The target is the bacterial very short patch repair endonuclease.

Target sequence: MDSLSPEHRSWNMSRIRGGDTKPELRLRSLLHRAGYRFRLHAKDLPGKPDIVLPRFRTAIFVNGCFWHRHPGCRFATTPSTRPEFWQTKFNGNVERDARNQATLEAAGWQVMVVWECELKSGPEAVLERVRSALREVA

Starting binder sequence: DEGLRKLARKIQEFIDKAGLEGISFDMSMFPDKEEVKLFLDHVEEMAKKAGILSPSEIARYKKEILELLAQQ

Predicted starting complex, target first:
Amino acid sequence: MDSLSPEHRSWNMSRIRGGDTKPELRLRSLLHRAGYRFRLHAKDLPGKPDIVLPRFRTAIFVNGCFWHRHPGCRFATTPSTRPEFWQTKFNGNVERDARNQATLEAAGWQVMVVWECELKSGPEAVLERVRSALREVA
Amino acid sequence: DEGLRKLARKIQEFIDKAGLEGISFDMSMFPDKEEVKLFLDHVEEMAKKAGILSPSEIARYKKEILELLAQQ
């Protein structure tokens, strides 16, 4: 009996969830134009990687710098109010990211993390990094 | 949902216009409205420090976003 729960009534995050951020779309376009075949938002893999290249057994996460805490990044800012709240949220995300990566790697997957700021500042360098990693496992 | 997409677009517009490029707002990162409000407080703080938008422009973005959020 779950009618009218706050999750169902007012917010319903599941209807708009699932990636498709501007940086993610940019990486997809680069990969598509380079001739790669890939699957999107593989729900059957730990962490639901944004892009999966099954031929290369490779999973790619496109991480937002603020939320996933990109080290040294100007966009990984720390809110000045409610520090314990934010620390708990950030630590949870980082721990979940590490767990998902370890699980995928234990299952034989190559895991790549691409930061949104990297796609903004150097999309061709990101593409080349991905292509290089794919060649190593081919 | 049209309303949530409009909210997300306005938040991202605020971020972009404030010069905070490289941060994408993704509604799925926020399980409830309170977390969106806390994030908006942070964006407002950073927008003020960046100095690209005037205080009145920042206040207008905040008001518009809170109005959209209240409709959800």

All structures and binding outcomes described here come from computation, and none has been measured.

The first substitution, E45N, replaces a glutamate in the binder's second helix that hydrogen-bonds to target S80. Carrying E45N, the binder is predicted to be essentially unchanged in binding. The shorter asparagine only grazes S80, which suggests that this hydrogen bond contributes little. The starting sequence remains the working design.

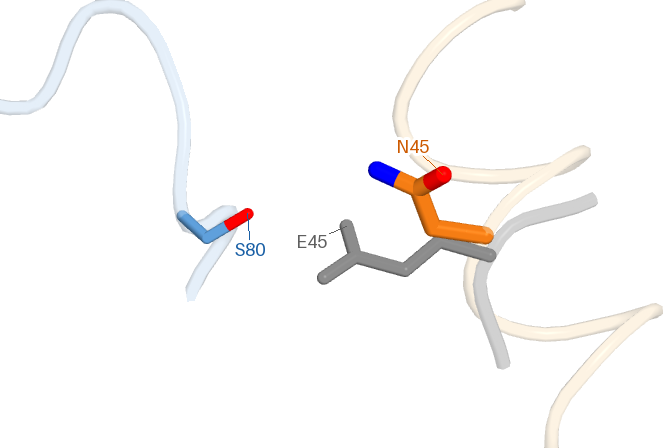
E45N beside target S80, with the old side chain in gray, the new one in orange and the target in blue. The close-ups each come from a single predicted structure, whose polar contacts are dashed; the text follows the consensus of the predictions, so the two can differ.

L4V shortens a first-helix leucine that rests against target W11 and I16. The variant is expected to bind about as strongly as the working design and is not kept. Valine scarcely reaches either residue, while binder M29 gains contact with target N93. Close packing at position 4 appears dispensable.

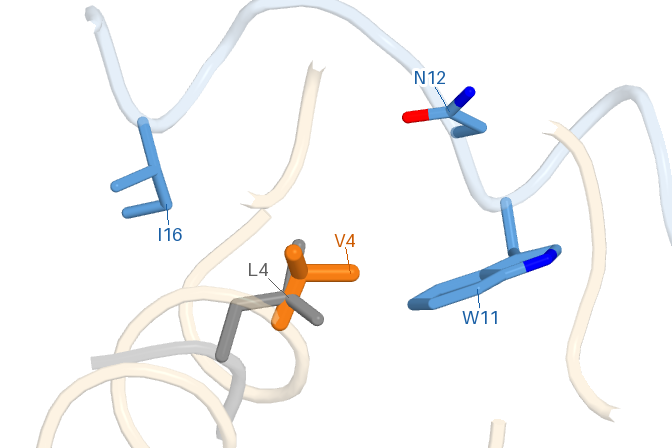
L4V with target W11, N12 and I16.

D26T replaces a loop aspartate that has no stable contact with the target. When binding is modelled, the result is parity with the working design, which stands. Threonine finds no partner either, so the lost charge probably matters little.

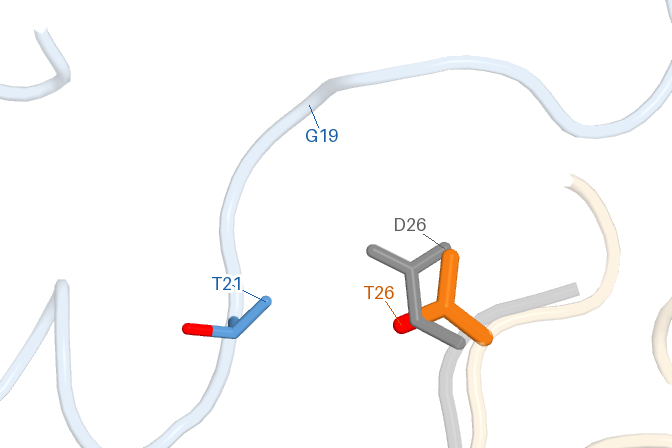
D26T with target G19 and T21.

F30L changes a loop phenylalanine that packs against target W67 and hydrogen-bonds through its backbone to target W11. The substitution is predicted to render the binder far more potent at binding, and it enters the working design. Leucine keeps the W67 contact, the backbone bond is absent from this model, and binder D26 now also meets W67. A smaller, branched hydrophobic side chain may let the loop settle more closely around the tryptophan.

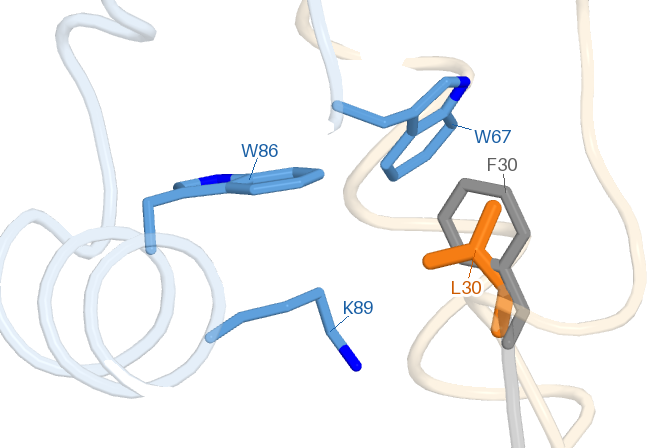
F30L with target W67, W86 and K89, the old binder superimposed on the new pose.

S28D puts a negative charge on a loop position with no lasting target contact. In this variant, the binder's computed hold on the target is about the same, and serine stays. The aspartate lies against target R17 and binder E21 gains packing with target K120, but binder M29 loses target H68. These changes may offset one another.

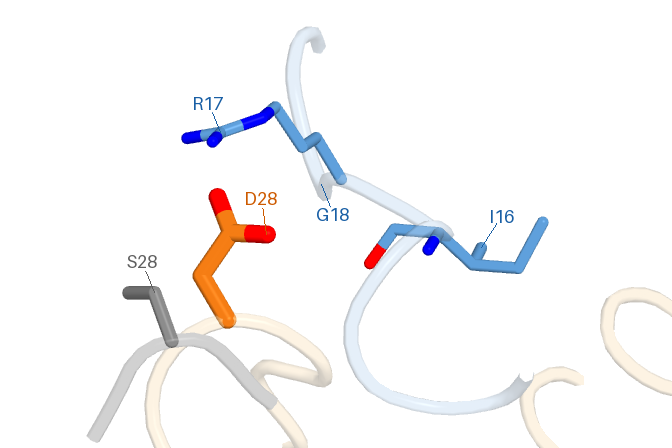
S28D with target I16, R17 and G18.

M29G removes a loop side chain that lies against target W67 and H68, at a position whose backbone hydrogen-bonds to target K89. Relative to the working design, M29G weakens the predicted association and is set aside. The backbone bond survives, but the side-chain packing disappears, as does the contact of binder D26 with W67. Methionine probably supplies useful nonpolar surface, and glycine may also loosen the loop.

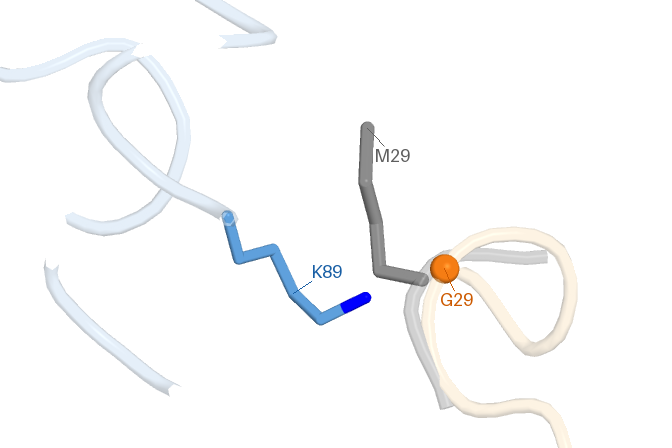
M29G with target K89, the old binder superimposed on the new pose.

The next variant combines Q12E, I23L and L30F. Q12, in the first helix, has no steady partner; in the loop, I23 touches target F66 and F75, and L30 touches target W67. Carrying all three, the binder is impaired in predicted binding, so the working design stands. E12 makes no contact, L23 keeps only F66, and F30 still meets W67. Binder E21 gains F75, while binder M29 loses target H68. The earlier result at position 30 makes phenylalanine the likely cause, although this variant does not isolate it.

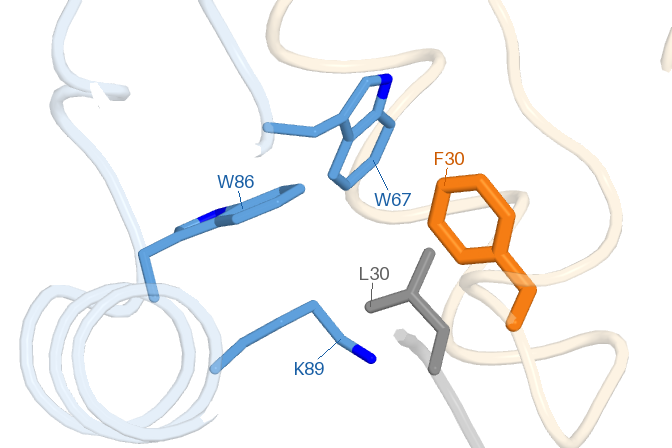
L30F with target W67, W86 and K89.

Q12E is then made alone, on the same noncontacting glutamine. The variant is expected to bind more strongly, and it becomes the working design. E12 still has no stable partner. Elsewhere, binder E21 gains target F75 and binder G22 forms a backbone-to-backbone hydrogen bond with target F66, while binder I23 loses F75 and binder S24 loses its bond to target E116. The contacts do not clearly explain the gain; longer-range attraction to the target's basic residues is one possibility.

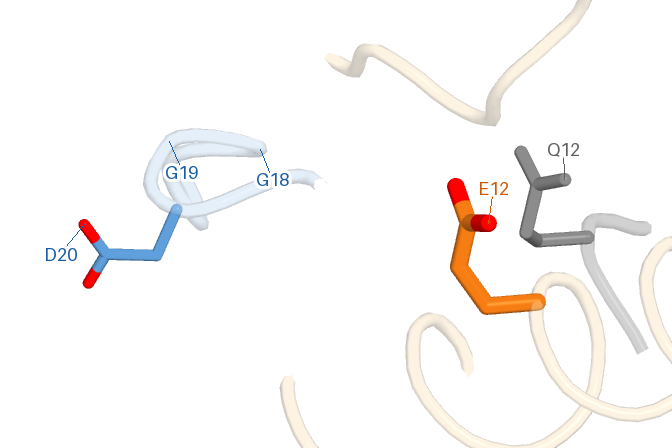
Q12E with target G18, G19 and D20.

E21V replaces a loop glutamate that packs against target F75 and K120 and forms a salt bridge with the lysine. Modelled binding comes out level with the working design, and glutamate is retained. Valine keeps both packing contacts and adds target C117, and binder S24 regains its bond to target E116. These additions may compensate for the missing salt bridge.

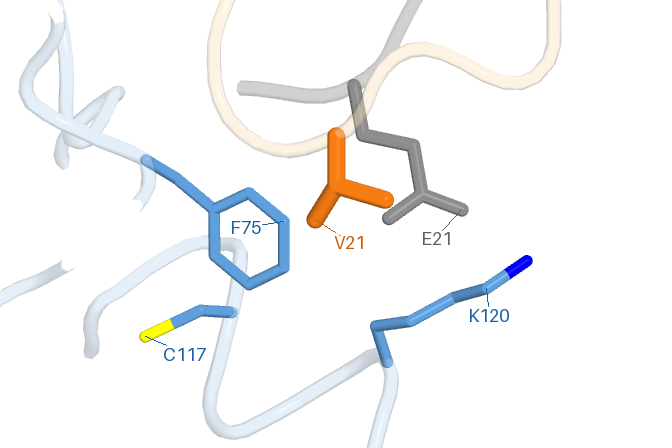
E21V with target F75, C117 and K120.

E21D, L30F and H42Y are introduced together. E21 engages target F75 and K120, and L30 contacts target W67 and, in the current model, bonds through its backbone to target W11. H42, in the second helix, sits against target F66 and P79 and hydrogen-bonds to target T77. The combination is predicted to render the binder far less potent at binding and is discarded. D21 keeps F75 and the salt bridge, F30 keeps W67, and Y42 keeps the histidine's partners. However, the backbone bond to W11 goes, and binder A8, G22 and M46 lose target I16, F66 and T77, respectively. The larger rings may displace their neighbours, but no single substitution can be blamed.

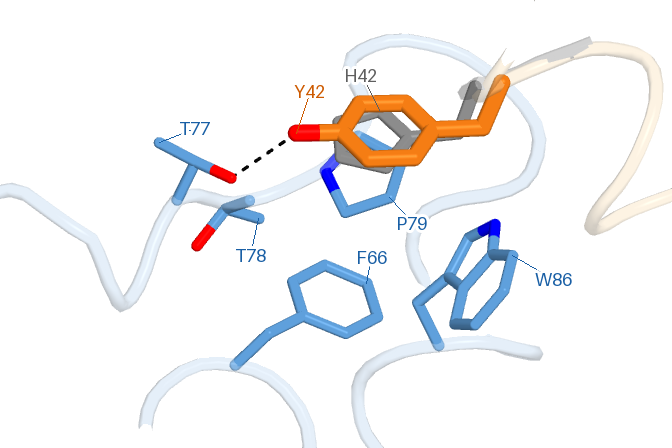
H42Y with target F66, T77, T78, P79 and W86.

S28D returns, now in the presence of E12, with the serine still lacking a steady partner. The binder's predicted hold is again unchanged, and the substitution is not kept. This time aspartate merely brushes target G18, and binder A8 loses target I16. Position 28 seems to offer a carboxylate no consistent partner.

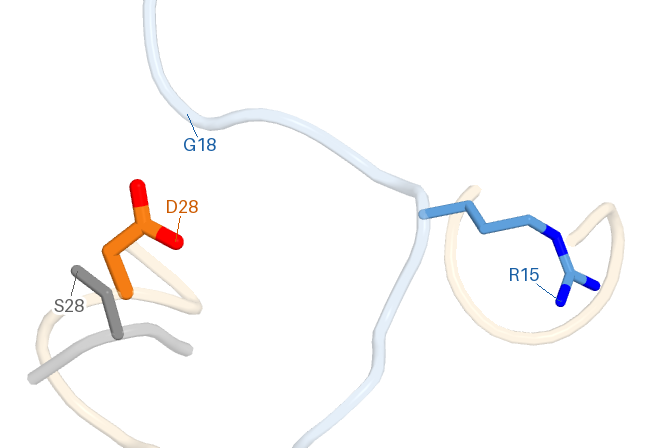
S28D with target R15 and G18.

F25V trims a loop phenylalanine that makes no persistent target contact. Relative to the working design, it does not appreciably alter the computed association, so F25 stays. Valine only skims target T21. Binder E21 switches its salt bridge from target K120 to R74, binder S24 bonds to target E116, and binder A8 loses target I16. The ring appears unnecessary for the interface.

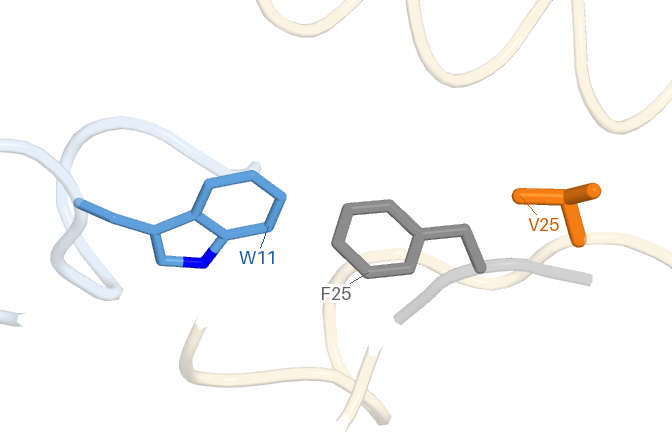
F25V with target W11.

H42R changes only the histidine that meets target F66, P79 and T77. Carrying H42R, the binder is severely impaired in predicted binding, and histidine is retained. Arginine preserves the packing and the hydrogen bond, but binder M46 loses T77, as it does in the variant containing Y42. Binder A8 also loses target I16, though neutral variants share that loss. The site probably suits a compact ring, and a larger side chain may reach the same partners while fitting poorly.

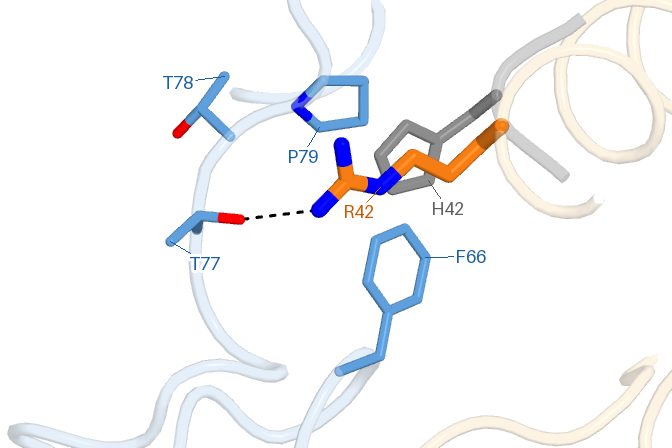
H42R with target F66, T77, T78 and P79.

L4K puts a charged side chain in place of the first-helix leucine, which now touches target W11. The variant is expected to bind about as strongly and is not adopted. Lysine makes no stable contact, the binder shifts on the target, and binder A8 parts from target I16. As with valine, the result suggests that position 4 contributes little.

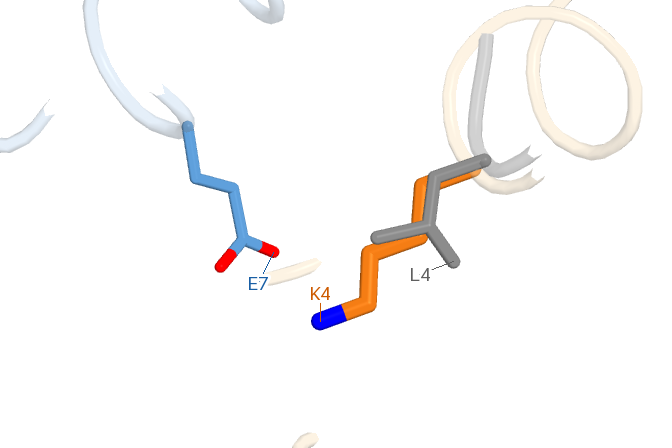
L4K with target E7, the old binder superimposed on the new pose.

I23L, L30V and P31D alter the loop together. I23 contacts target F66, L30 contacts target W67 and bonds through its backbone to target W11, and P31 lies just within reach of target W11 and K89. When binding is modelled, the result is a gain, and all three enter the working design. L23 and V30 keep F66 and W67, and D31 forms a salt bridge with K89. Binder S24 regains target E116, while the backbone bonds of binder positions 22 and 30 are lost, along with the contact of binder M29 with target N93. The new charge pair is a plausible source of the gain, but its effect cannot be separated from those of the other substitutions.

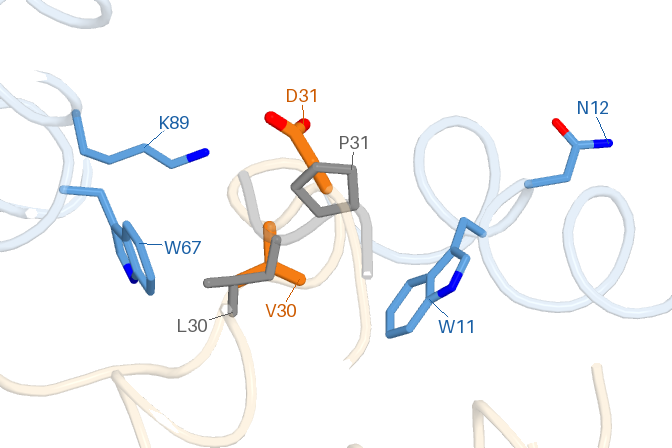
L30V and P31D with target W11, N12, W67 and K89.

R5I, E21L and D31E come next. R5, in the first helix, packs against target I16 and R17, close to the latter's like charge; E21 touches target F75 and K120; and D31 pairs with target K89. The set is predicted to leave the binder about equally potent at binding and is not carried forward. I5 loses contact, L21 hardly reaches K120, and E31 only grazes target H8, W11, N12 and K89, while binder M27 gains I16. Relief of charge repulsion may balance the lost interactions, or those interactions may be worth little.

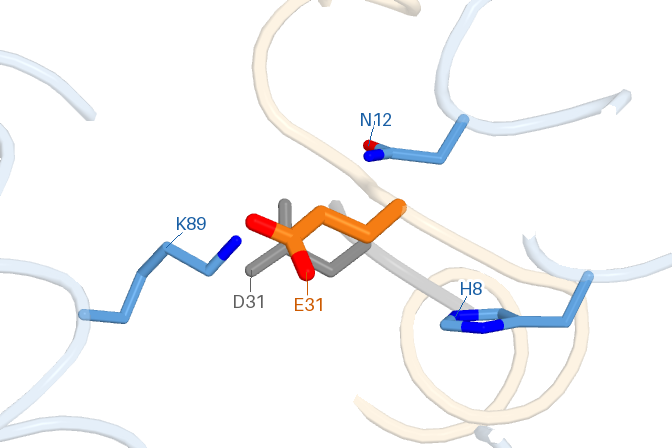
D31E with target H8, N12 and K89.

Q72N shortens the binder's C-terminal residue, which has no steady partner in the working design. In this variant, the computed hold on the target is unchanged, and glutamine stays. Asparagine is likewise unengaged, which probably explains the tolerance.

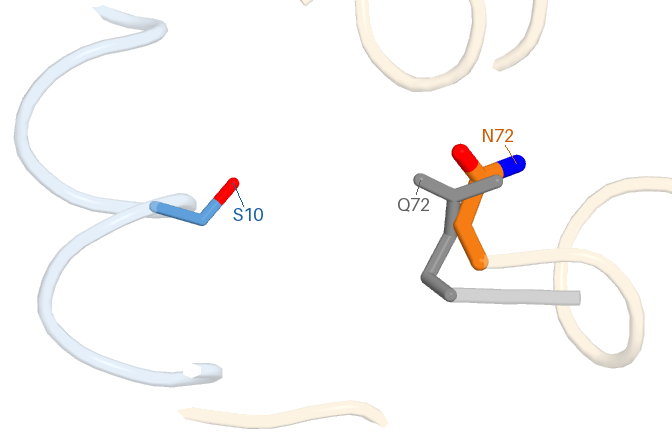
Q72N with target S10.

M29Q, D32H and F39L are made together. In the loop, M29 packs against target W67 and H68 and bonds through its backbone to target K89, while D32 skims target W11. F39, in the second helix, contacts target F66, W67 and W86. Relative to the working design, the substitutions greatly weaken the predicted association and are rejected. Q29 keeps W67 and K89 and adds a hydrogen bond to target N93, but loses H68. H32 remains marginal, and L39 loses F66. Binder V30 trades W67 for target M13, binder M27 loses W11, and binder L4 gains target I16. Poorer coverage of the target's aromatic residues is a likely cause, although the share of each substitution is unknown.

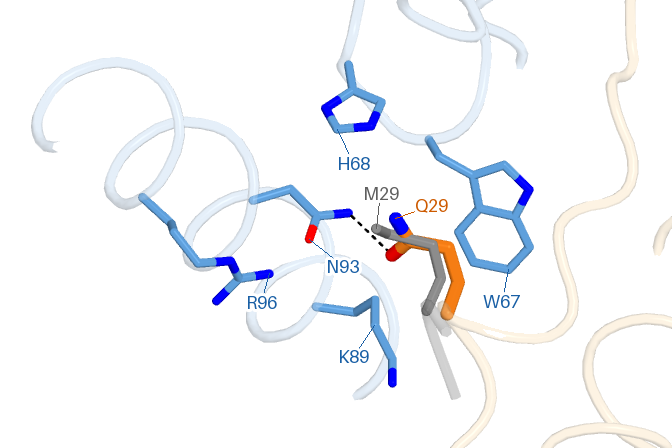
M29Q with target W67, H68, K89, N93 and R96.

The best design overall differs from the start by Q12E, I23L, F30V and P31D, and is predicted to bind far more strongly.

Final binder sequence: DEGLRKLARKIEEFIDKAGLEGLSFDMSMVDDKEEVKLFLDHVEEMAKKAGILSPSEIARYKKEILELLAQQ

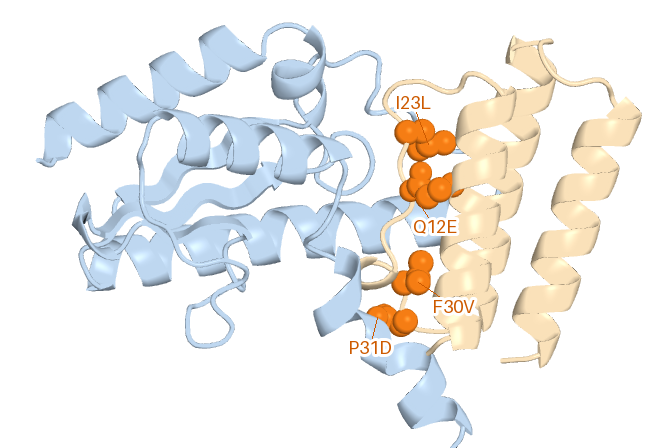
The final complex, with the target in pale blue, the binder in pale orange and the side chains that differ from the start as orange spheres.

The predictions favor a binder that covers target F66, W67 and W86 with well-fitted hydrophobic side chains, here L23, M29 and V30 in the loop and L38 and F39 in the second helix. Binder position 30 does better with leucine than with phenylalanine, and valine serves alongside L23 and D31. Position 42 favors histidine against target F66, T77 and P79. Around this core, acidic residues suit the basic surface: binder D31 and E35 pair with target K89, and E12 helps without direct contact.

Binder positions 4, 21, 25, 26, 28, 45 and 72 tolerate the individual substitutions tried. The predictions disfavor phenylalanine at 30, glycine at 29 and arginine at 42. Tyrosine at 42, glutamine at 29 and leucine at 39 also call for caution, although the evidence against them comes only from combined substitutions.